Target, restriction endonuclease subunit S from Enterobacter hormaechei (possibly a single domain): MVPNGWSLVKLGDILTLGSGDTKPDDLQKEYSDDSPYPVYGGNNIMGYSSQKNSSDSVILIGRVGEYCGVTRYIDKACWITDNALYTKKVSSEIDKEYLVSKLKKFDLSRLRNKGGQPLVSQKPIYAVKLPMPPSQNNAKSPKSSPLGIKRLPPPSV

Starting minibinder, 89 residues: NEEIEMLEKEMDILQLAISDFLEKVVNKAAELSGGSSSGSYEDYDGIEMIKRNMEYLTPEEREEGIQLYELKTKIKKRLNELREEARAQ

The two are predicted to dock like this:
């Protein structure tokens, strides 16, 4: 049950997750002008590379190991490894930093597999429903949405 | 571009299948090893998880894992080519 005016939003309806790629072959321990892009594992920066596979702001979620489910906001060009899941798309009506704060309170580590090595997968994450406040006013044309915020732009390519 | 859109949808489905497969690998490894685990998981990705647990997988499961990741690489490569072509226009 949610407060009046709030709605229960399913994460699979507002975001799409992908996994990163194998570590770049030029991984360096330290930042330099030649290796400016941080390389993210499940929680921490593993090093730096001349290569990137993400240029947008993303929500990064640890996929495997001790830090699986740990959630961060990354607002810079970087390389995301297969040790992490990341948001490929988030509804444009949702503030990503606000969403990260909600996800941290939820604690995605609760979704890890029941046995064996810790692992968090997309399906349990997509099934999460969060109570979200009503949308802010929209000066143009109000639209019904699960989060009740500004009119959603057309889906990106 | 319809091809980009189609491949992105296929990649989403594939990444779900890969996660389901990795969960199976982890669960089989735990069950068959008596709960032992090997190494630090912070240091390796899903293909490394398969490699380190190869002994707990049937030949069919090993081939499934290889094919899933080969397809991921193939789709990623094709998407990169198409996006580069679109940018050059």
């Amino acid at each position: 049950m949610v407060p009046n005016g709030w709605s229960l939003v399913k994460l699979g309806d507002i975001l799409t997750l992908g996994s990163g790629d194998t570590k770049p072959d030029d991984l360096q321990k330290e930042y330099s002008d030649d290796s400016p892009y941080p390389v993210y594992g499940g929680n921490n920066i593993m090093g730096y590379s001349s290569q990137k596979n993400s240029s947008d702001s993303v929500i990064l979620i640890g996929r495997v190991g001790e830090y699986c489910g740990v959630t961060r906001y990354i607002d810079k060009a970087c390389w995301i490894t297969d040790n992490a899941l990341y948001t490929k798309k988030v509804s444009s009506e949702i503030d990503k930093e606000y969403l990260v704060s909600k996800l941290k309170k939820f604690d995605l580590s609760r979704l890890r597999n029941k046995g064996g090595q810790p692992l968090v997968s997309q399906k349990p994450i997509y099934a999460v429903k969060l109570p979200m406040p009503p949308s802010q006013n929209n000066a143009k044309s109000p639209k019904s949405s699960p989060l009740g915020i500004k009119r959603l732009p057309p889906p990106s390519v | 571009n319809e091809e980009i859109e189609m491949l992105e949808k296929e990649m989403d489905i594939l990444q779900l299948a890969i996660s389901d497969f990795l969960e199976k690998v982890v669960n089989k490894a735990a069950e068959l090893s008596g709960g032992s685990s090997s190494g630090s998981y912070e240091d390796y990705d899903g293909i490394e998880m398969i490699k380190r647990n190869m002994e707990y997988l049937t030949p069919e499961e090993r081939e499934e894992g290889i094919q899933l990741y080969e397809l991921k690489t193939k789709i990623k490569k094709r998407l990169n080519e198409l996006r580069e072509e679109a940018r050059a226009q």

The site is made of target strands and loops with a short helical stretch. Binder helix 1 runs past target K88, G18, Q122 and K123 toward G116 and Q117. An acidic binder loop and the start of helix 2 meet target V64, Y67, D82 and N83, while helix 3 forms salt bridges with target D21 and D82. All structures and binding outcomes here are computed rather than measured. Each variant is built on the running best, initially the starting design, and replacements always refer to the binder.

## Variant 1: L16F+L22I

The predicted affinity of L16F+L22I, set against the running best, comes out behind. In helix 1, L16 rests against target Q122, and L22 grazes target R63 and L119. The variant cannot be placed reliably on the target, so its contacts are unknown. A bulkier ring at 16 or a β-branched side chain at 22 might disturb the fit of the helix, but their effects cannot be separated.

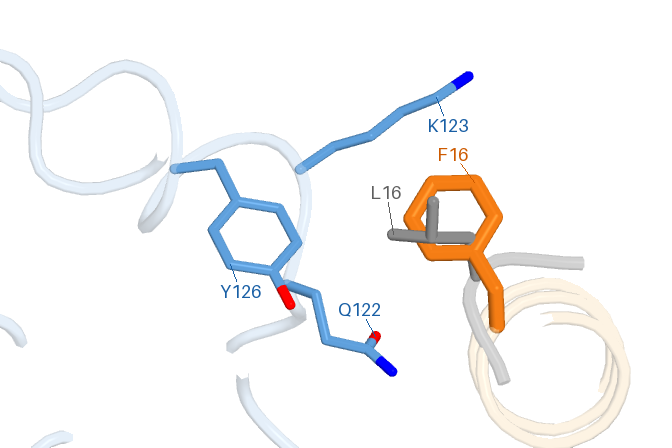
L16F near target Q122, K123 and Y126, with the old side chain gray, the new one orange and target residues blue. Dashes in these pictures mark polar contacts in a single prediction; the description keeps to bonds found in a majority of the models.

## Variant 2: E42D

E42D is predicted to make the binder bind no differently. In the loop, E42 lies against target Y67 and hydrogen-bonds through its backbone to target N83. The shorter D42 instead touches target E66 and bonds to its backbone, bringing two negative charges close together. The gains and losses plausibly cancel, and the starting design stays.

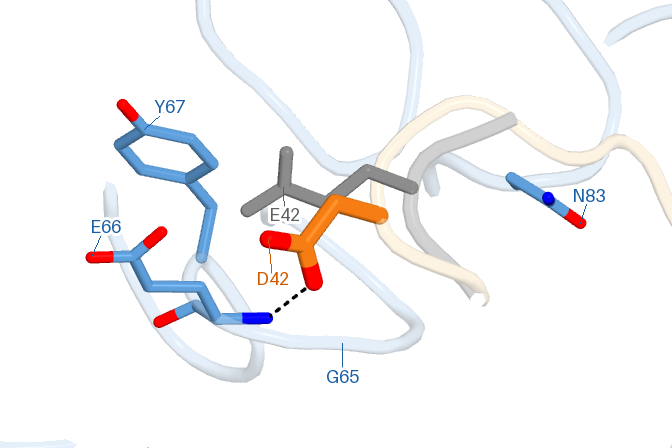
E42D with target G65, E66, Y67 and N83.

## Variant 3: E8Q

After E8Q, the binder is expected to bind more loosely. E8, in helix 1, only brushes target K88, and the model finds no dependable placement for the variant. Removing a negative charge near a lysine may weaken longer-range attraction, although so slight a contact does not establish the cause.

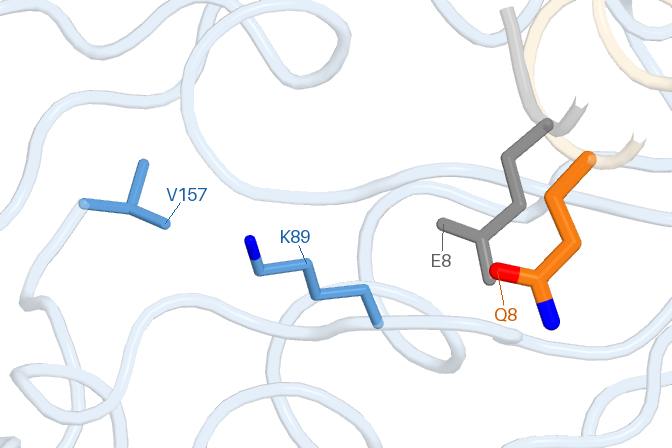
E8Q with target K89 and V157.

## Variant 4: Q15E

The computed affinity of Q15E comes out ahead of the running best. Q15, in helix 1, lies against target G18 and makes a backbone hydrogen bond to target Q122. E15 keeps both and also meets target S19, hydrogen-bonding to its side chain and backbone. A carboxylate is a strong hydrogen-bond acceptor, which probably suits this polar strand and outweighs the lost backbone bond from binder Y41 to target N83. Q15E is carried forward.

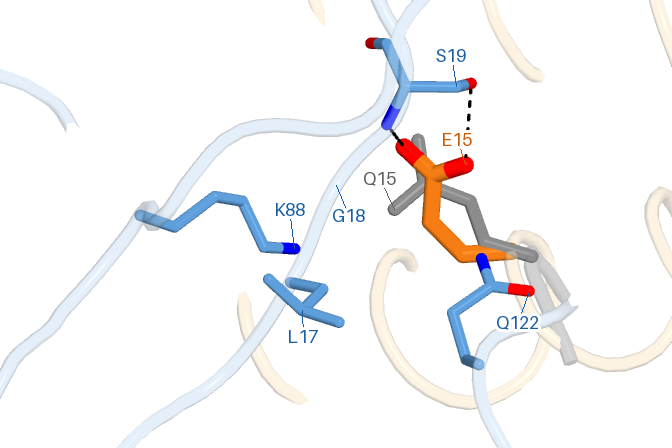
Q15E with target L17, G18, S19, K88 and Q122.

## Variant 5: E42D+M49I

E42D+M49I leaves predicted binding essentially unchanged. D42 again gives up target Y67 and N83 for a bond to the backbone of target E66, close to that residue's like charge, while binder D43 picks up a backbone bond to N83. In helix 2, I49 covers target V64 as M49 does, suggesting that either hydrophobic side chain serves. Neither replacement is kept.

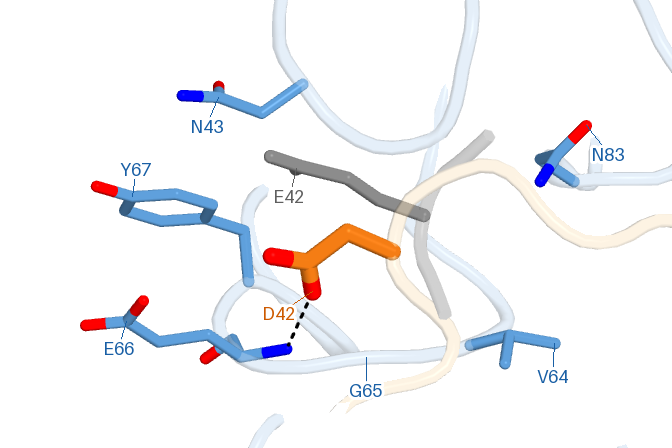
E42D with target N43, V64, G65, E66, Y67 and N83.

## Variant 6: S19Y+M49S

After S19Y+M49S, the binder is expected to bind about as before. Binder S19, in helix 1, hydrogen-bonds to target R63 and Q122, whereas Y19 lies across target L119, V120 and S121. S49 exchanges the methionine's contact with target V64 for a hydrogen bond to target Q117. The binder repositions, with its I47 reaching target R63, V64 and D82 and its E23 leaving target L119 and S121. The new contacts may offset the lost ones, and the running best stands.

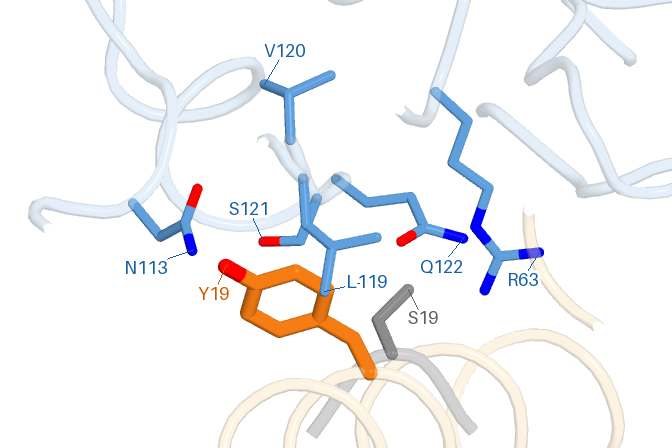
S19Y with target R63, N113, L119, V120, S121 and Q122.

## Variant 7: E15M+E42D

The predicted affinity of E15M+E42D falls far behind the running best. No trustworthy arrangement of the complex emerges. Methionine cannot reproduce the carboxylate hydrogen bonds from E15 to target S19, and it removes a negative charge near target K88. Because E42D is about neutral in variants 2 and 5, E15M is the likelier cause, though it is not tested alone.

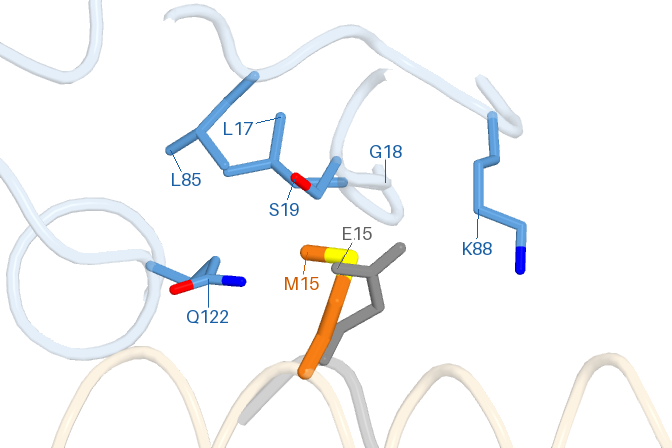
E15M with target L17, G18, S19, L85, K88 and Q122.

## Variant 8: Y44D+D45E

Y44D+D45E is predicted to make the binder bind better. In the running best, both loop residues make backbone bonds to target N83, and D45 also touches target D82. Afterward, D44 only skims target M46 and N83, and E45 has no persistent partner.

The new contacts lie elsewhere: binder Y41 meets target P118, and binder I47 meets target V64 and D82. Meanwhile, binder E42, G46 and M49 lose their contacts with target Y67, D82 and V64, respectively. The loop may settle more favorably, but the contacts do not clearly explain the gain or assign it to either replacement. Both are carried forward.

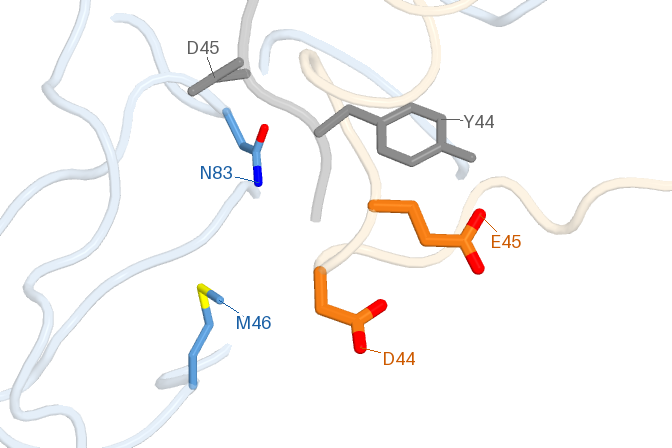
Y44D+D45E near target M46 and N83, with the old binder laid onto the new pose.

## Variant 9: E42D

With E42D on the altered loop, the binder is expected to bind as before. E42 now has no lasting contact with the target, and D42 only grazes target V64 and G65. Binder D43 gains bonds to the backbone of target E66 and Y67, while binder N53 loses a bond to target Q117 and binder K76 loses a contact with target D21. The length of the acid at 42 again seems to matter little, and E42 stays.

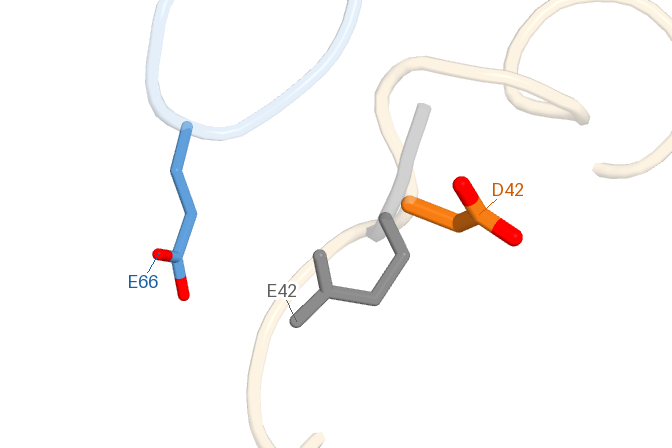
E42D with target E66.

## Variant 10: M49I

The computed affinity of M49I comes out even with the running best. M49 at this stage makes only a glancing contact with target Q117, whereas I49 sits against target V64. Binder I47 loses its own contact with V64, so one isoleucine may simply stand in for the other. Binder S19 and D44 also adjust their hydrogen bonds. The replacement is not adopted here.

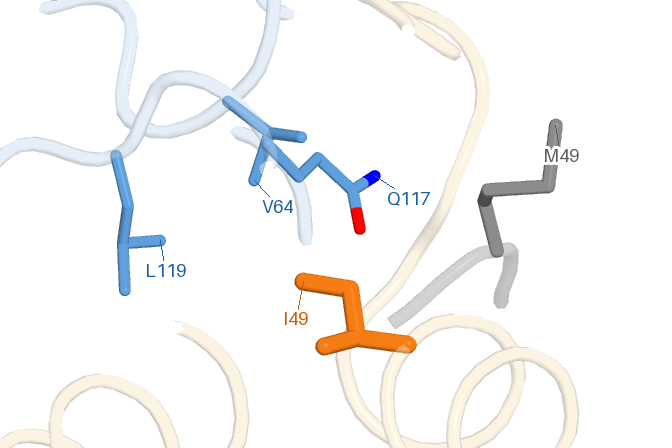
M49I with target V64, Q117 and L119.

## Variant 11: D12N+M49I

D12N+M49I makes no appreciable difference to predicted binding. In helix 1, the salt bridge from D12 to target K88 becomes a hydrogen bond from the neutral N12. I49 again takes over target V64 from binder I47, and the binder moves, with its E42 gaining target G65 and N83. Since M49I alone is neutral, a polar partner for K88 appears sufficient at 12 in this setting. The running best is unchanged.

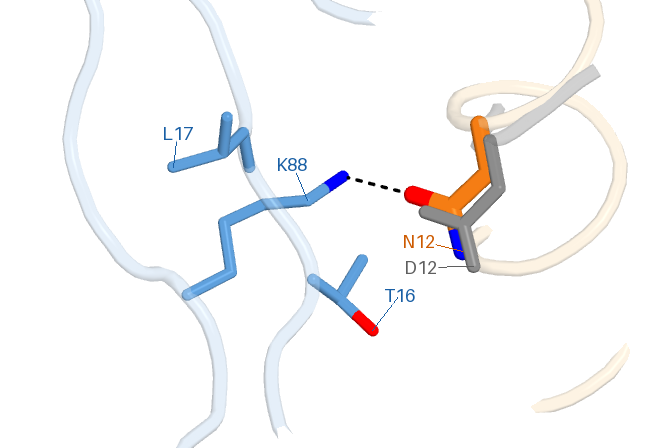
D12N with target T16, L17 and K88.

## Variant 12: M49I+L68M

After M49I+L68M, the binder is predicted to bind tighter. I49 again reaches target V64, while position 68, in helix 3, makes no sustained target contact as either leucine or methionine. The binder settles differently: its E15 trades hydrogen bonds with target S19 for a salt bridge with target K88. Binder S19 gains contact with target Q122 and a bond to its backbone, as binder L16 leaves that residue.

Comparison with variant 10 suggests that L68M contributes, possibly only together with I49. It may act through the packing of the binder's own helices, which the target contacts cannot confirm. Both replacements are carried forward.

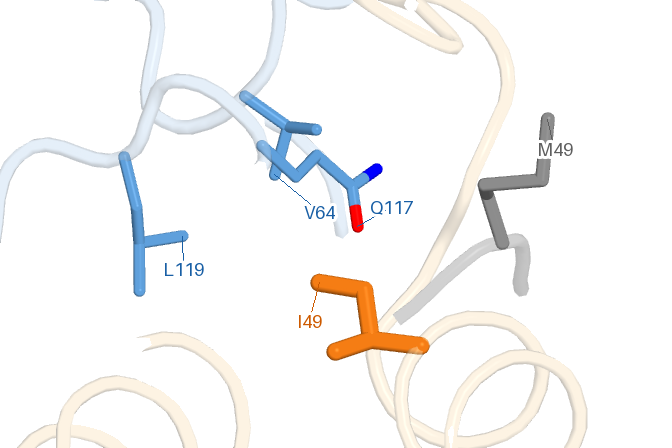
M49I with target V64, Q117 and L119.

## Variant 13: S19F

The predicted affinity of S19F lands far behind the running best. Binder S19 nestles against target Q122 and bonds to its backbone. F19 cannot make that side-chain bond and lies across target L119, V120 and S121, while binder L16 loses target Y126.

Tyrosine touches the same residues in variant 6 without a net penalty, so ring size alone is not the explanation. That variant retains a hydroxyl, includes M49S and has an earlier background, any of which could account for the difference. Serine stays.

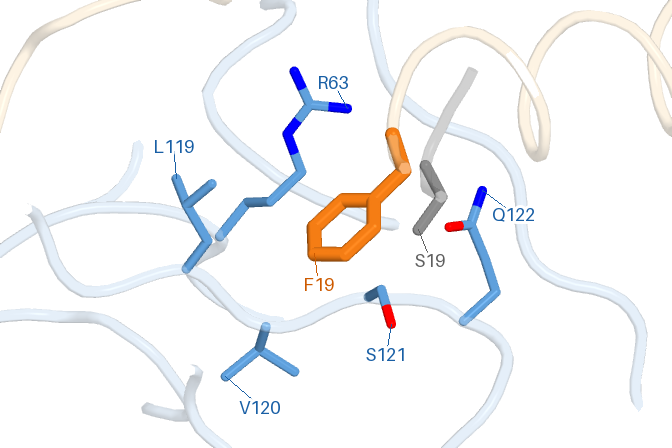
S19F with target R63, L119, V120, S121 and Q122.

## Variant 14: A30V

A30V is predicted to make the binder bind worse. A30, in helix 1, lightly touches target G115 and G116. V30 makes fuller contact with G115, and binder I49 gains target Q117, so lost contacts do not explain the result. Valine favors helices less than alanine does and may also crowd this glycine loop. Alanine stays.

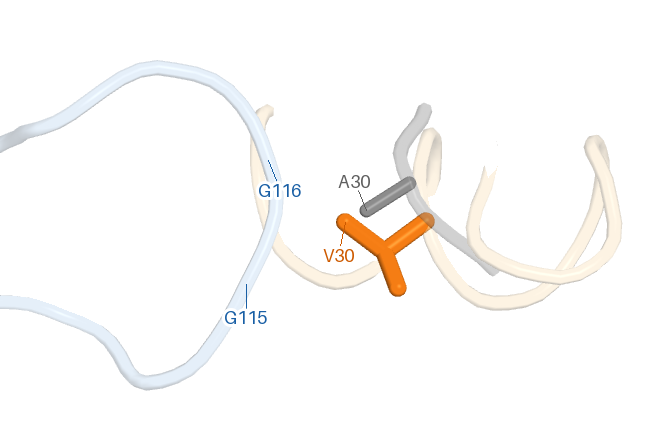
A30V with target G115 and G116.

## Variant 15: S40H+D44S

After S40H+D44S, the binder is expected to bind more loosely. In the loop, the small S40 fits against target G65, E66 and P118, whereas H40 only skirts target Q117 and P118. S44 retains the hydrogen bond that D44 now makes to Q117. Binder E42 and D43 lose their backbone bonds to target N83, although binder Y41 gains contacts with target E66 and P118. Either the larger histidine or the lost charge could unsettle the loop, and neither replacement is kept.

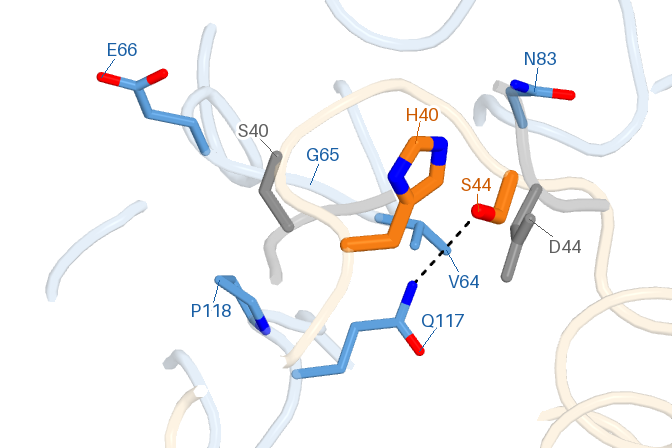
S40H+D44S with target V64, G65, E66, N83, Q117 and P118.

## The final design

The overall best is variant 12, which carries Q15E+Y44D+D45E+M49I+L68M. Its predicted binding is far better than that of the starting design, and its interface is modelled with confidence.

Final sequence: NEEIEMLEKEMDILELAISDFLEKVVNKAAELSGGSSSGSYEDDEGIEIIKRNMEYLTPEEREEGIQMYELKTKIKKRLNELREEARAQ

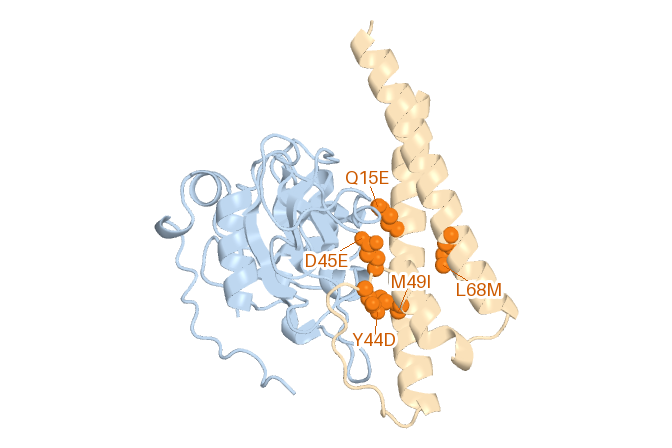
The final complex, with the target pale blue, the binder pale orange and side chains that differ from the start shown as orange spheres.

## What the target wants

Along binder helix 1, the predictions favor acidic residues facing target K88. Glutamate at 15 has the clearest support, E8 is worth retaining, and position 12 appears to accept aspartate or asparagine. L16 supplies a hydrophobic surface for target K123 and Y126, serine at 19 bonds to the backbone of target Q122, and alanine suits position 30 beside the target's glycines.

In the binder loop, they favor the D44 and E45 pair, with S40 retained and either acid at 42. Binder backbone bonds to target D82, N83 and Q117 hold this region in the model. Isoleucine at 49 covers target V64 and is favored in combination with methionine at 68. In helix 3, binder Y69 and K72 engage target D82, and binder K76 pairs with target D21, although no variant tests these positions.

The predictions argue against E8Q, S19F and A30V individually, and against L16F+L22I, E15M+E42D and S40H+D44S as pairs. Overall, they favor compact side chains at 19 and 30 and negative charge near target K88.